Mutating a minibinder against a Pedobacter response regulator

The target is a response regulator from Pedobacter, possibly just one domain of it.

Target sequence: MFLYYIPRTFRKSLPSALTMKHKILIVDDDDIALFLHSTLLIDCGAIYEPETFNSASAAISYLEEPVSRDNQYLIFLDINMPEMNGWGFLEKLKGHPLQNNIQVVMVTSSTESSEKKKALDIRLVKDFLIKPLKEQDLYDLQAVQNIDSFFNKGDNLA

Starting minibinder sequence: NEALRAFLKSMLPPFMKRIAKQEEEDEKKAKGAGKKLKRRHKRRRRRLHREFREEIMSLEEAAQ

Folding the sequences together gives this model.
Amino acid sequence: MFLYYIPRTFRKSLPSALTMKHKILIVDDDDIALFLHSTLLIDCGAIYEPETFNSASAAISYLEEPVSRDNQYLIFLDINMPEMNGWGFLEKLKGHPLQNNIQVVMVTSSTESSEKKKALDIRLVKDFLIKPLKEQDLYDLQAVQNIDSFFNKGDNLA
Amino acid sequence: NEALRAFLKSMLPPFMKRIAKQEEEDEKKAKGAGKKLKRRHKRRRRRLHREFREEIMSLEEAAQ
């Protein structure tokens, strides 16, 4: 007797490949910064609306959800936050199962050259920018970093 | 200036509600509409976002 079966996992793997997302996260304890940066990223053509987190721990919890394993992440990260700062957040990401799916851009009020050097020595960190983010910063990032997949090509602002 | 920042934070929720409501209305109107109307709604949203961002940044600069 010959039994015919269509494996359910075959069907799920195909839809999962079609739903992989390139998502932007913003981690900053300042609600004004979250607003300024998220609306700028939306206006510059973010494919998905940025997810905003007012603490490093909230962002970590989000990344640990099972659905997150299928996604790619670009994270705009502040340094000076209470409880866990931006350096502590980066330390949590080292060795994380998703570390190869994550790219980080530091966005901070700090102008110290030693912090920029420290940040850029970390493999996950792609750039170091001074608050507030500007439209030109996002154009410059897209020109030299491999982040085009997070943005719609036809939506760049003049 | 803490008073200015508290004021700005108090303005964020009403502004975000207004934007979300406008986007809902635009989506309803755009369900049978051509690409020209959808691009017009997107440009209006970007203009509103930019104007409010510029106002926030201007007020913060003036307070320093």
């Amino acid at each position: 007797m010959f039994l015919y079966y269509i494996p359910r996992t075959f069907r799920k793997s195909l839809p999962s490949a079609l739903t992989m997302k390139h998502k932007i996260l913003i981690v900053d304890d300042d609600d004004i910064a979250l607003f300024l940066h998220s609306t700028l990223l939306i206006d510059c053509g973010a494919i998905y609306e940025p997810e905003t987190f007012n603490s490093a721990s909230a962002a970590i919890s989000y990344l640990e959800e099972p659905v997150s394993r299928d996604n790619q992440y670009l994270i705009f990260l502040d340094i000076n936050m209470p409880e866990m700062n931006g350096w502590g957040f980066l330390e949590k990401l080292k060795g994380h199962p998703l570390q190869n799916n994550i790219q980080v851009v530091m966005v901070t009020s700090s102008t110290e050259s030693s912090e920029k050097k420290k940040a850029l020595d970390i493999r996950l960190v792609k750039d170091f920018l001074i608050k507030p983010l500007k439209e030109q910063d996002l154009y410059d990032l897209q020109a030299v970093q491999n982040i085009d997949s997070f943005f719609n090509k036809g939506d760049n602002l003049a | 200036n803490e008073a200015l920042r508290a004021f700005l934070k108090s303005m964020l929720p009403p502004f975000m509600k207004r934007i979300a409501k406008q986007e809902e209305e635009d989506e309803k109107k755009a369900k049978g509409a051509g690409k020209k109307l959808k691009r017009r709604h997107k440009r209006r949203r970007r203009r509103l976002h930019r104007e409010f961002r510029e106002e926030i940044m201007s007020l913060e600069e003036a307070a320093q």

Every structure here is computed, and each statement about binding rests on a prediction rather than a measurement.

Trial 1: what does M57L, on the binder's second helix, do to the starting design? Result: predicted affinity is much higher. The methionine rests against target P132, while leucine reaches both P132 and L36, so its branched shape probably suits this nonpolar spot better. Nearby contacts rearrange too: binder H49 gives up its hydrogen bond to target D43 and settles against F35. This design becomes the running best.

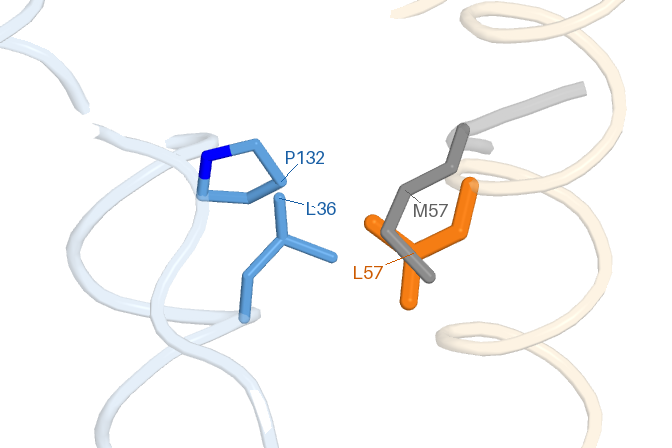
M57L beside target L36 and P132, with the old side chain in gray, the new one in orange and target residues in blue. Here and below, any dashes link polar atoms that lie close in one sampled model; the discussion ignores those that don't recur across predictions.

Trial 2: how does the running best respond to R50M/F52N, both on the second helix? Result: predicted affinity is lower, and the pair is dropped. Binder R50 forms a salt bridge with target D43, which the uncharged methionine only grazes. N52 still meets target F35, but offers a small polar amide in place of an aromatic ring. Either change could be responsible.

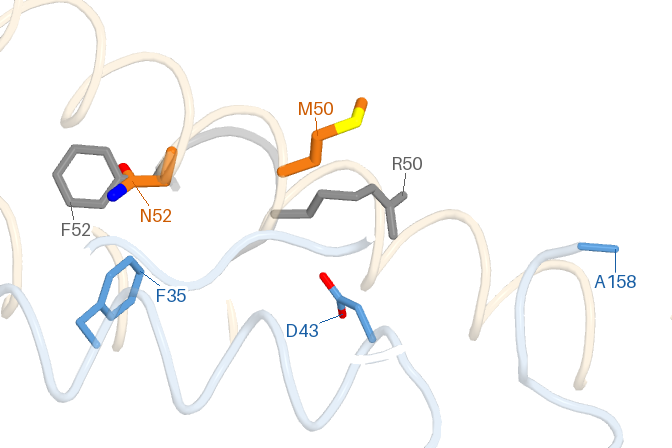
R50M/F52N with target F35, D43 and A158.

Trial 3: what happens when R53E reverses a charge on the second helix? Result: predicted affinity falls sharply. Binder R53 lies along target L36, T39 and L40, hydrogen bonds to T39, including its backbone, and forms a salt bridge with D43. Glutamate keeps no consistent contact, and the binder docks differently. A shorter, negative side chain cannot donate those hydrogen bonds and is likely repelled by D43. R53 stays.

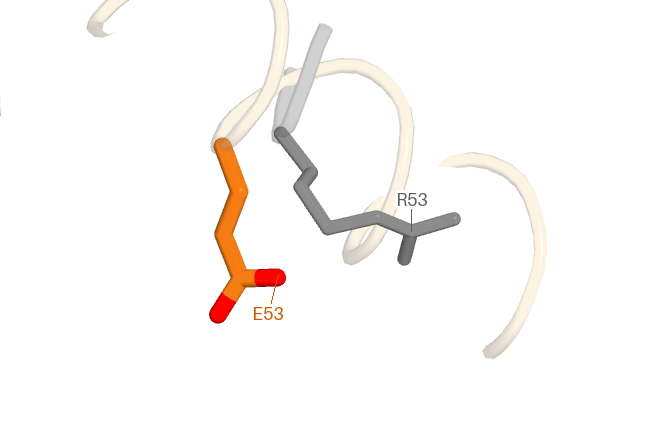
R53E, with the old binder laid onto the new pose and no target residue near enough to draw.

Trial 4: what comes of K9H, on the first helix? Result: predicted affinity is higher. The lysine only brushes target D30 and I32, whereas histidine hydrogen bonds to D30 and sits against I32. Its compact ring seems well suited to a spot where an acid adjoins a hydrophobic side chain. K9H joins M57L in the running best.

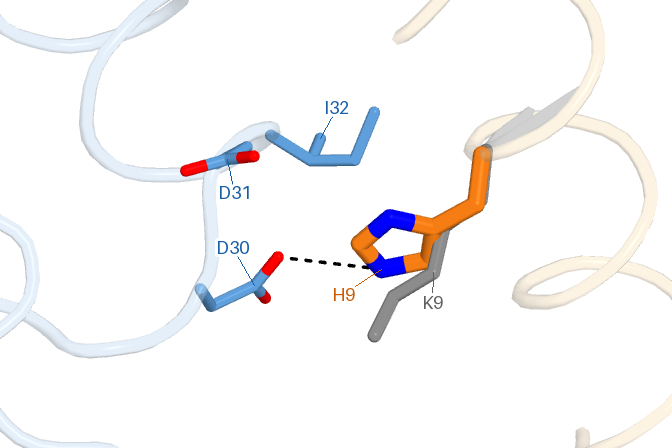
K9H with target D30, D31 and I32.

Trial 5: how does R53M fare? Result: predicted affinity is much lower, and the mutation is discarded. The binder has no reliable placement, so there are no new contacts to read. Methionine is long and flexible like arginine, but cannot reproduce its polar bonds to target T39 and D43. Nonpolar length alone appears insufficient here.

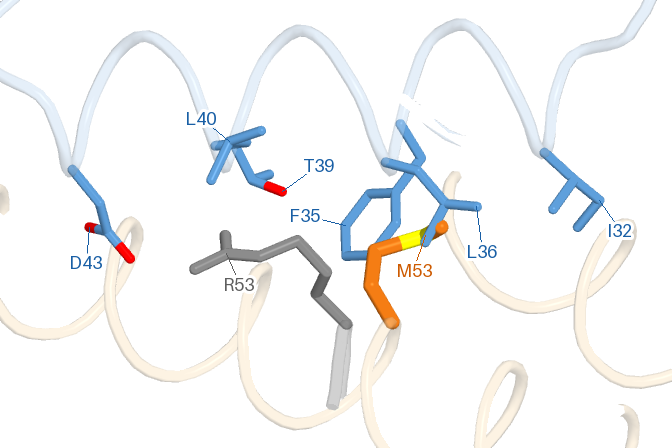
R53M laid onto the earlier design's pose, with target I32, F35, L36, T39, L40 and D43.

Trial 6: what is the effect of L8I/L12Y on the first helix? Result: predicted affinity goes down. Binder I8 keeps target I32 and adds F35, but Y12 touches only F35, where leucine spans D31, I32 and F35. The binder shifts, and its H9 loses both D30 and I32. The larger tyrosine may fit poorly, though the two mutations cannot be separated. Neither is kept.

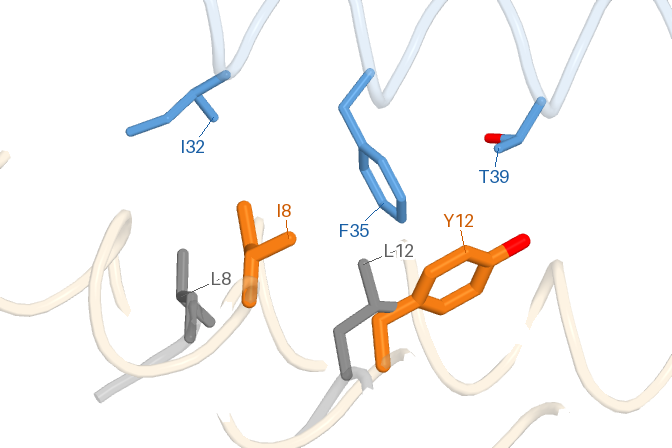
L8I/L12Y with target I32, F35 and T39, the old binder laid onto the new pose.

Trial 7: what about the same helix with L8I/M16Y? Result: this pair has lower predicted affinity than the running best and is set aside. Binder position 8 still touches target I32, and position 16 still touches F35, so the contacts do not explain the decline. L8I is shared with the previous trial, but has a partner both times and cannot be singled out.

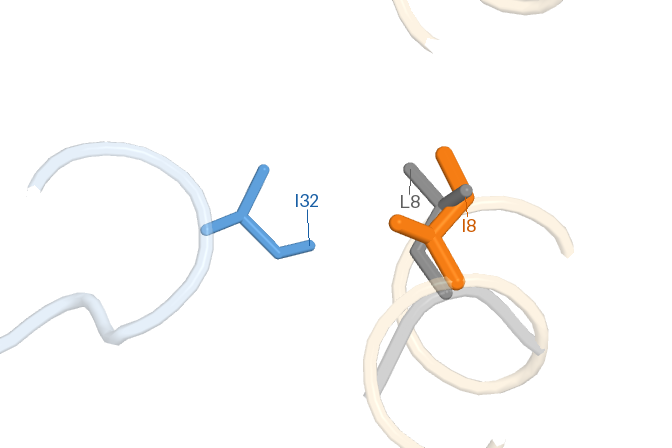
L8I next to target I32.

Trial 8: how does L12V/R53N, with a mutation on each helix, compare? Result: predicted affinity drops steeply, and the running best stands. No dependable binding arrangement emerges. Valine shortens the side chain that covers target D31, I32 and F35, while asparagine removes the reach and charge that arginine brings to T39 and D43. Both are plausible costs, and this trial cannot divide the loss between them.

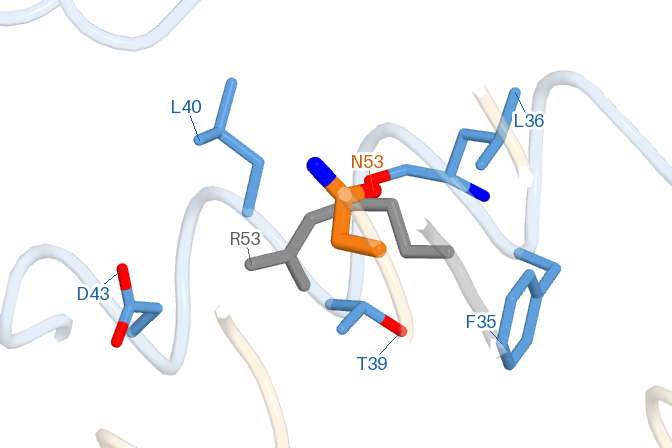
R53N with target F35, L36, T39, L40 and D43.

Trial 9: where does R5H, early in the first helix, leave the design? Result: predicted affinity is about the same. Binder R5 forms a salt bridge with target D30 and leans on I32; histidine instead lies against D30 and hydrogen bonds to it. Farther away, binder R50 loses its salt bridge to target D43. A hydrogen bond to D30 may be an adequate substitute, but with no clear gain R5 remains.

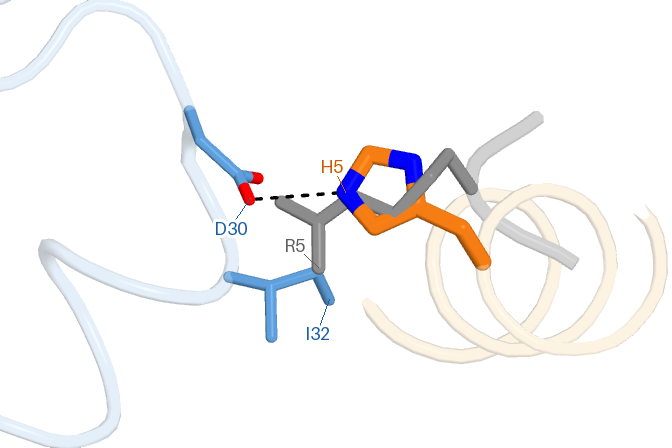
R5H with target D30 and I32.

Trial 10: what follows from L8F/H49M, on the first and second helices respectively? Result: predicted affinity is lower. Binder F8 spreads from target I32 onto D31 and F35, and M49 keeps the histidine's contacts with F35 and T39. However, binder H9 leaves D30 and I32 to bond with D31, R5 gains a salt bridge to D31, and L12 loses touch with it. The bulky ring may disturb its neighbors, although H49M could also contribute. The pair is not carried forward.

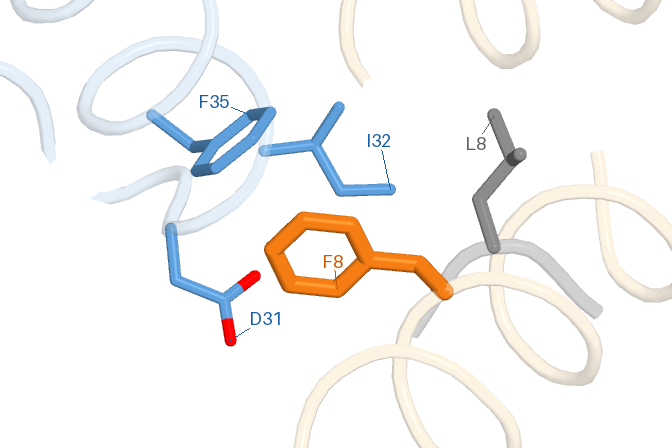
L8F with target D31, I32 and F35.

Trial 11: what does R53N do alone? Result: there is a large fall in predicted affinity, and the binder's position is uncertain. Asparagine can hydrogen bond, but is uncharged and probably too short to run along target L36 and L40 while reaching T39 and D43. This mutation is enough to cause a loss like that of trial 8, which leaves the effect of L12V unknown. Arginine is retained.

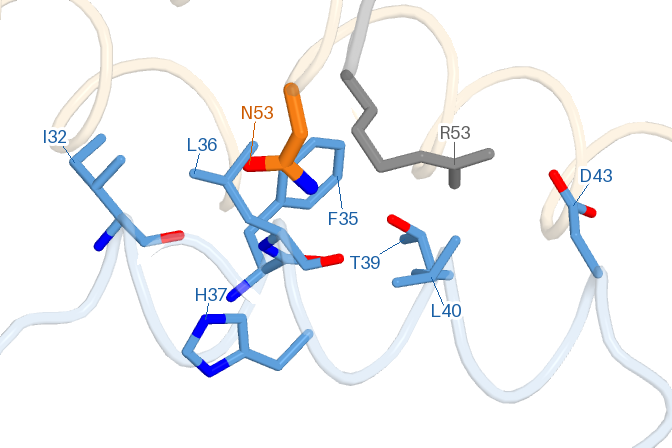
R53N laid onto the earlier design's pose, with target I32, F35, L36, H37, T39, L40 and D43.

Trial 12: how does the design take E27D/R46N, again with a mutation on each helix? Result: predicted affinity rises. Binder position 27 has no lasting contact with the target before or after. Binder R46 touches target I42 and L157 and forms salt bridges with D43 and D155, whereas asparagine only skims I42 and D43. Meanwhile, binder R45 gains a salt bridge to target E49. That new pairing may help, but the contacts do not fully explain the gain, and neither mutation can be credited alone. Both enter the running best.

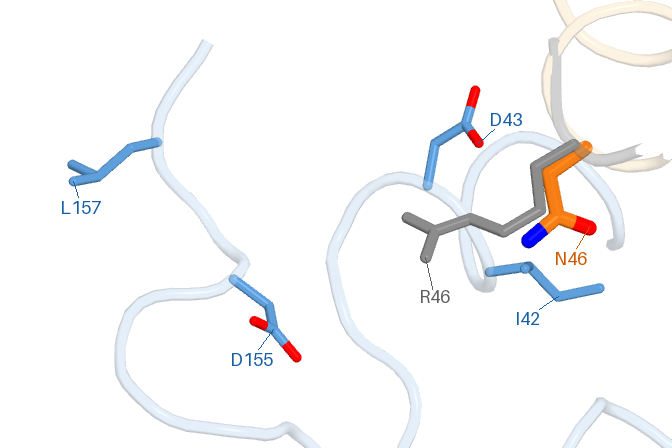
R46N with target I42, D43, D155 and L157.

Trial 13: what changes with L57T on the second helix? Result: predicted affinity declines, so leucine stays. Threonine does not maintain the contacts with target L36 and P132. It is shorter and more polar, which supports the idea from trial 1 that this spot favors a hydrophobic side chain able to span both residues.

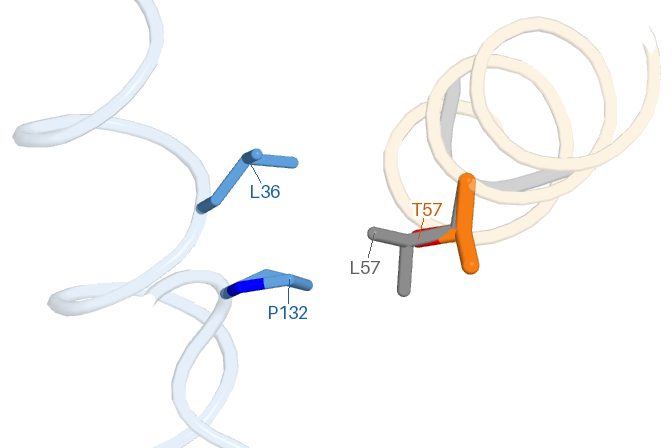
L57T with target L36 and P132.

Trial 14: how does the branched side chain of R53I perform? Result: predicted affinity is far lower, and the prediction cannot place the binder with confidence. Isoleucine might suit target L36 and L40, but it has no polar group for T39 or D43. Like glutamate, methionine and asparagine, it lacks arginine's long reach to a positive tip, the likely requirement here. It is rejected.

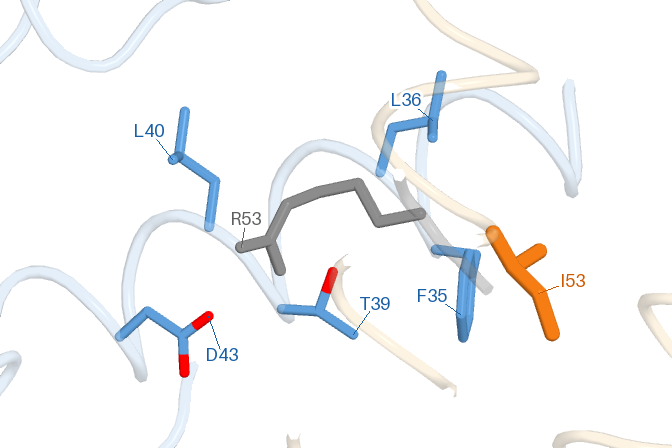
R53I laid onto the earlier design's pose, with target F35, L36, T39, L40 and D43.

Trial 15: what do we get from R45Q/F52V on the second helix? Result: a large drop in predicted affinity leaves the running best unchanged. Glutamine loses binder R45's salt bridge to target E49. V52 still touches target F35, but with a much smaller side chain. Binder F15 also parts from F35, R5 from I32, and R50 no longer lies against D43. Both F52 replacements appear in pairs that lose ground, which hints that the ring matters without proving it.

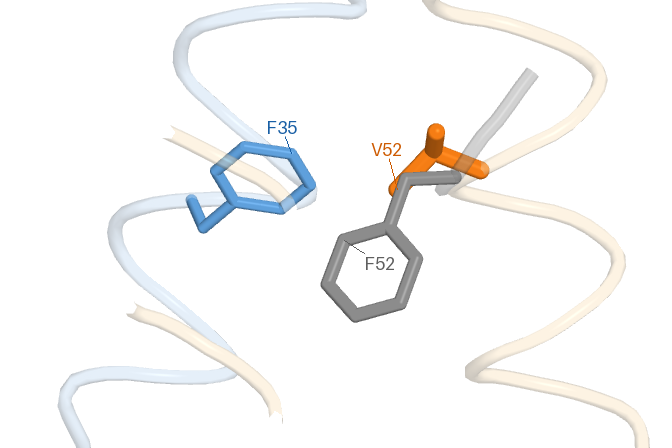
F52V next to target F35.

Trial 16: what is the outcome of L12S on the first helix? Result: predicted affinity is much lower, with no trustworthy model of the complex. Binder L12 covers target D31, I32 and F35, and a small polar serine probably leaves that largely hydrophobic patch unfilled. This single mutation shows that the position matters in its own right. L12 is kept.

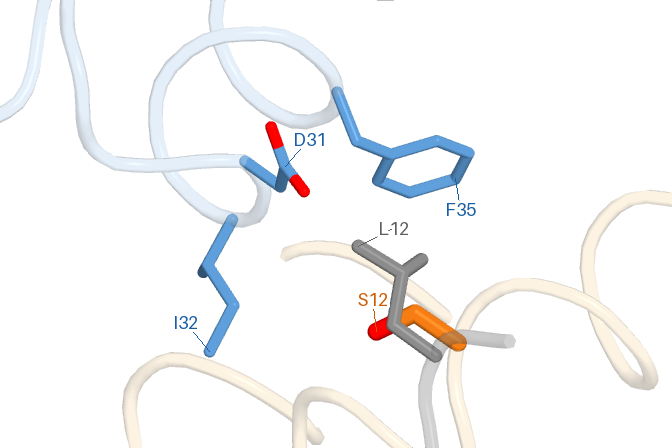
L12S with target D31, I32 and F35.

Trial 17: how does L8R/R45L, which moves an arginine from the second helix to the first, turn out? Result: predicted affinity falls a long way, and the binding mode is unresolved. A charge replaces the leucine that lies against target I32, and a leucine replaces the arginine that pairs with target E49. Each looks like a chemical mismatch, though their effects are not separated. Neither is adopted.

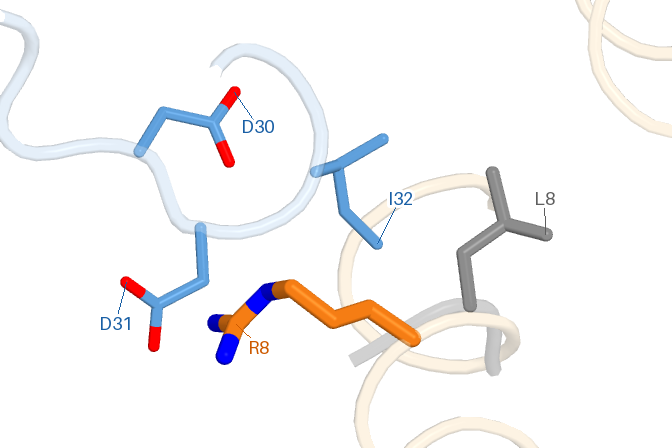
L8R laid onto the earlier design's pose, with target D30, D31 and I32.

Trial 18: what difference does H49N make on the second helix? Result: predicted affinity is essentially unchanged. Asparagine touches target F35 and T39 just as histidine does, suggesting that the ring is dispensable here. The running best keeps H49.

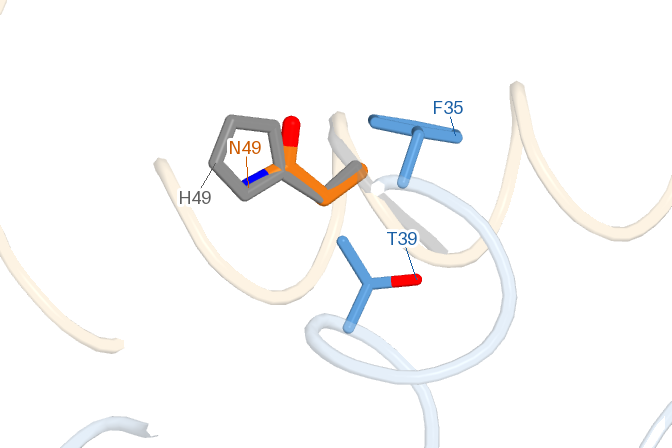
H49N with target F35 and T39.

The best design overall is the one from trial 12. It carries K9H/E27D/R46N/M57L, has a confidently modelled interface, and has much higher predicted affinity than the start.

Final sequence: NEALRAFLHSMLPPFMKRIAKQEEEDDKKAKGAGKKLKRRHKRRRNRLHREFREEILSLEEAAQ

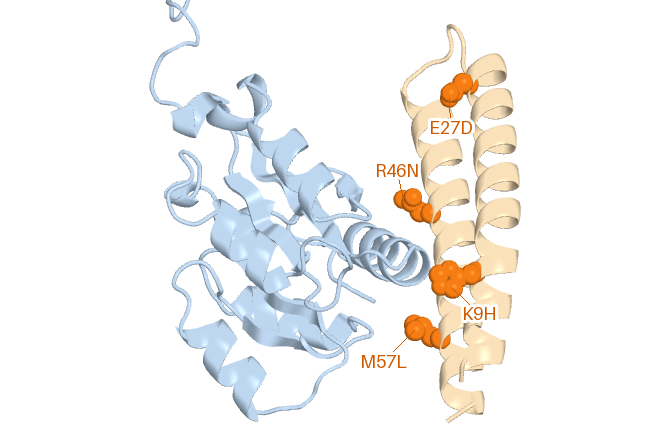
The whole final complex, with the target in pale blue, the binder in pale orange and side chains that differ from the start as orange spheres.

So what does this target want from a binder? The predictions favor hydrophobic cover over target I32, F35 and L36, supplied by binder L8, L12, F15, M16, F52, I56 and L57. The clearest evidence is for leucine at 12, and for leucine at 57, where it spans L36 and P132. Evidence for L8, M16 and F52 comes only from paired mutations, and F15 and I56 are untested.

Around that patch, the predictions favor polar partners for the target's acids. Binder R53 matters most, joining contact with target L36 and L40 to hydrogen bonds with T39 and a salt bridge with D43. Near target D30, histidine is preferred to lysine at binder position 9, while position 5 accepts arginine or histidine. Binder R50 pairs with target D43, and binder K42 and R45 with target E49, though none of these is tested alone. Binder position 49 accepts histidine or asparagine.

The changes to avoid, by these predictions, are replacing R53, putting small polar residues at 12 or 57 and, less certainly, adding bulk or charge at 8 or shrinking F52. Extra contacts are no guarantee of higher predicted affinity: the design with F8 touches more of the target at that position and fares worse, while the one with N46 gives up salt bridges and fares better.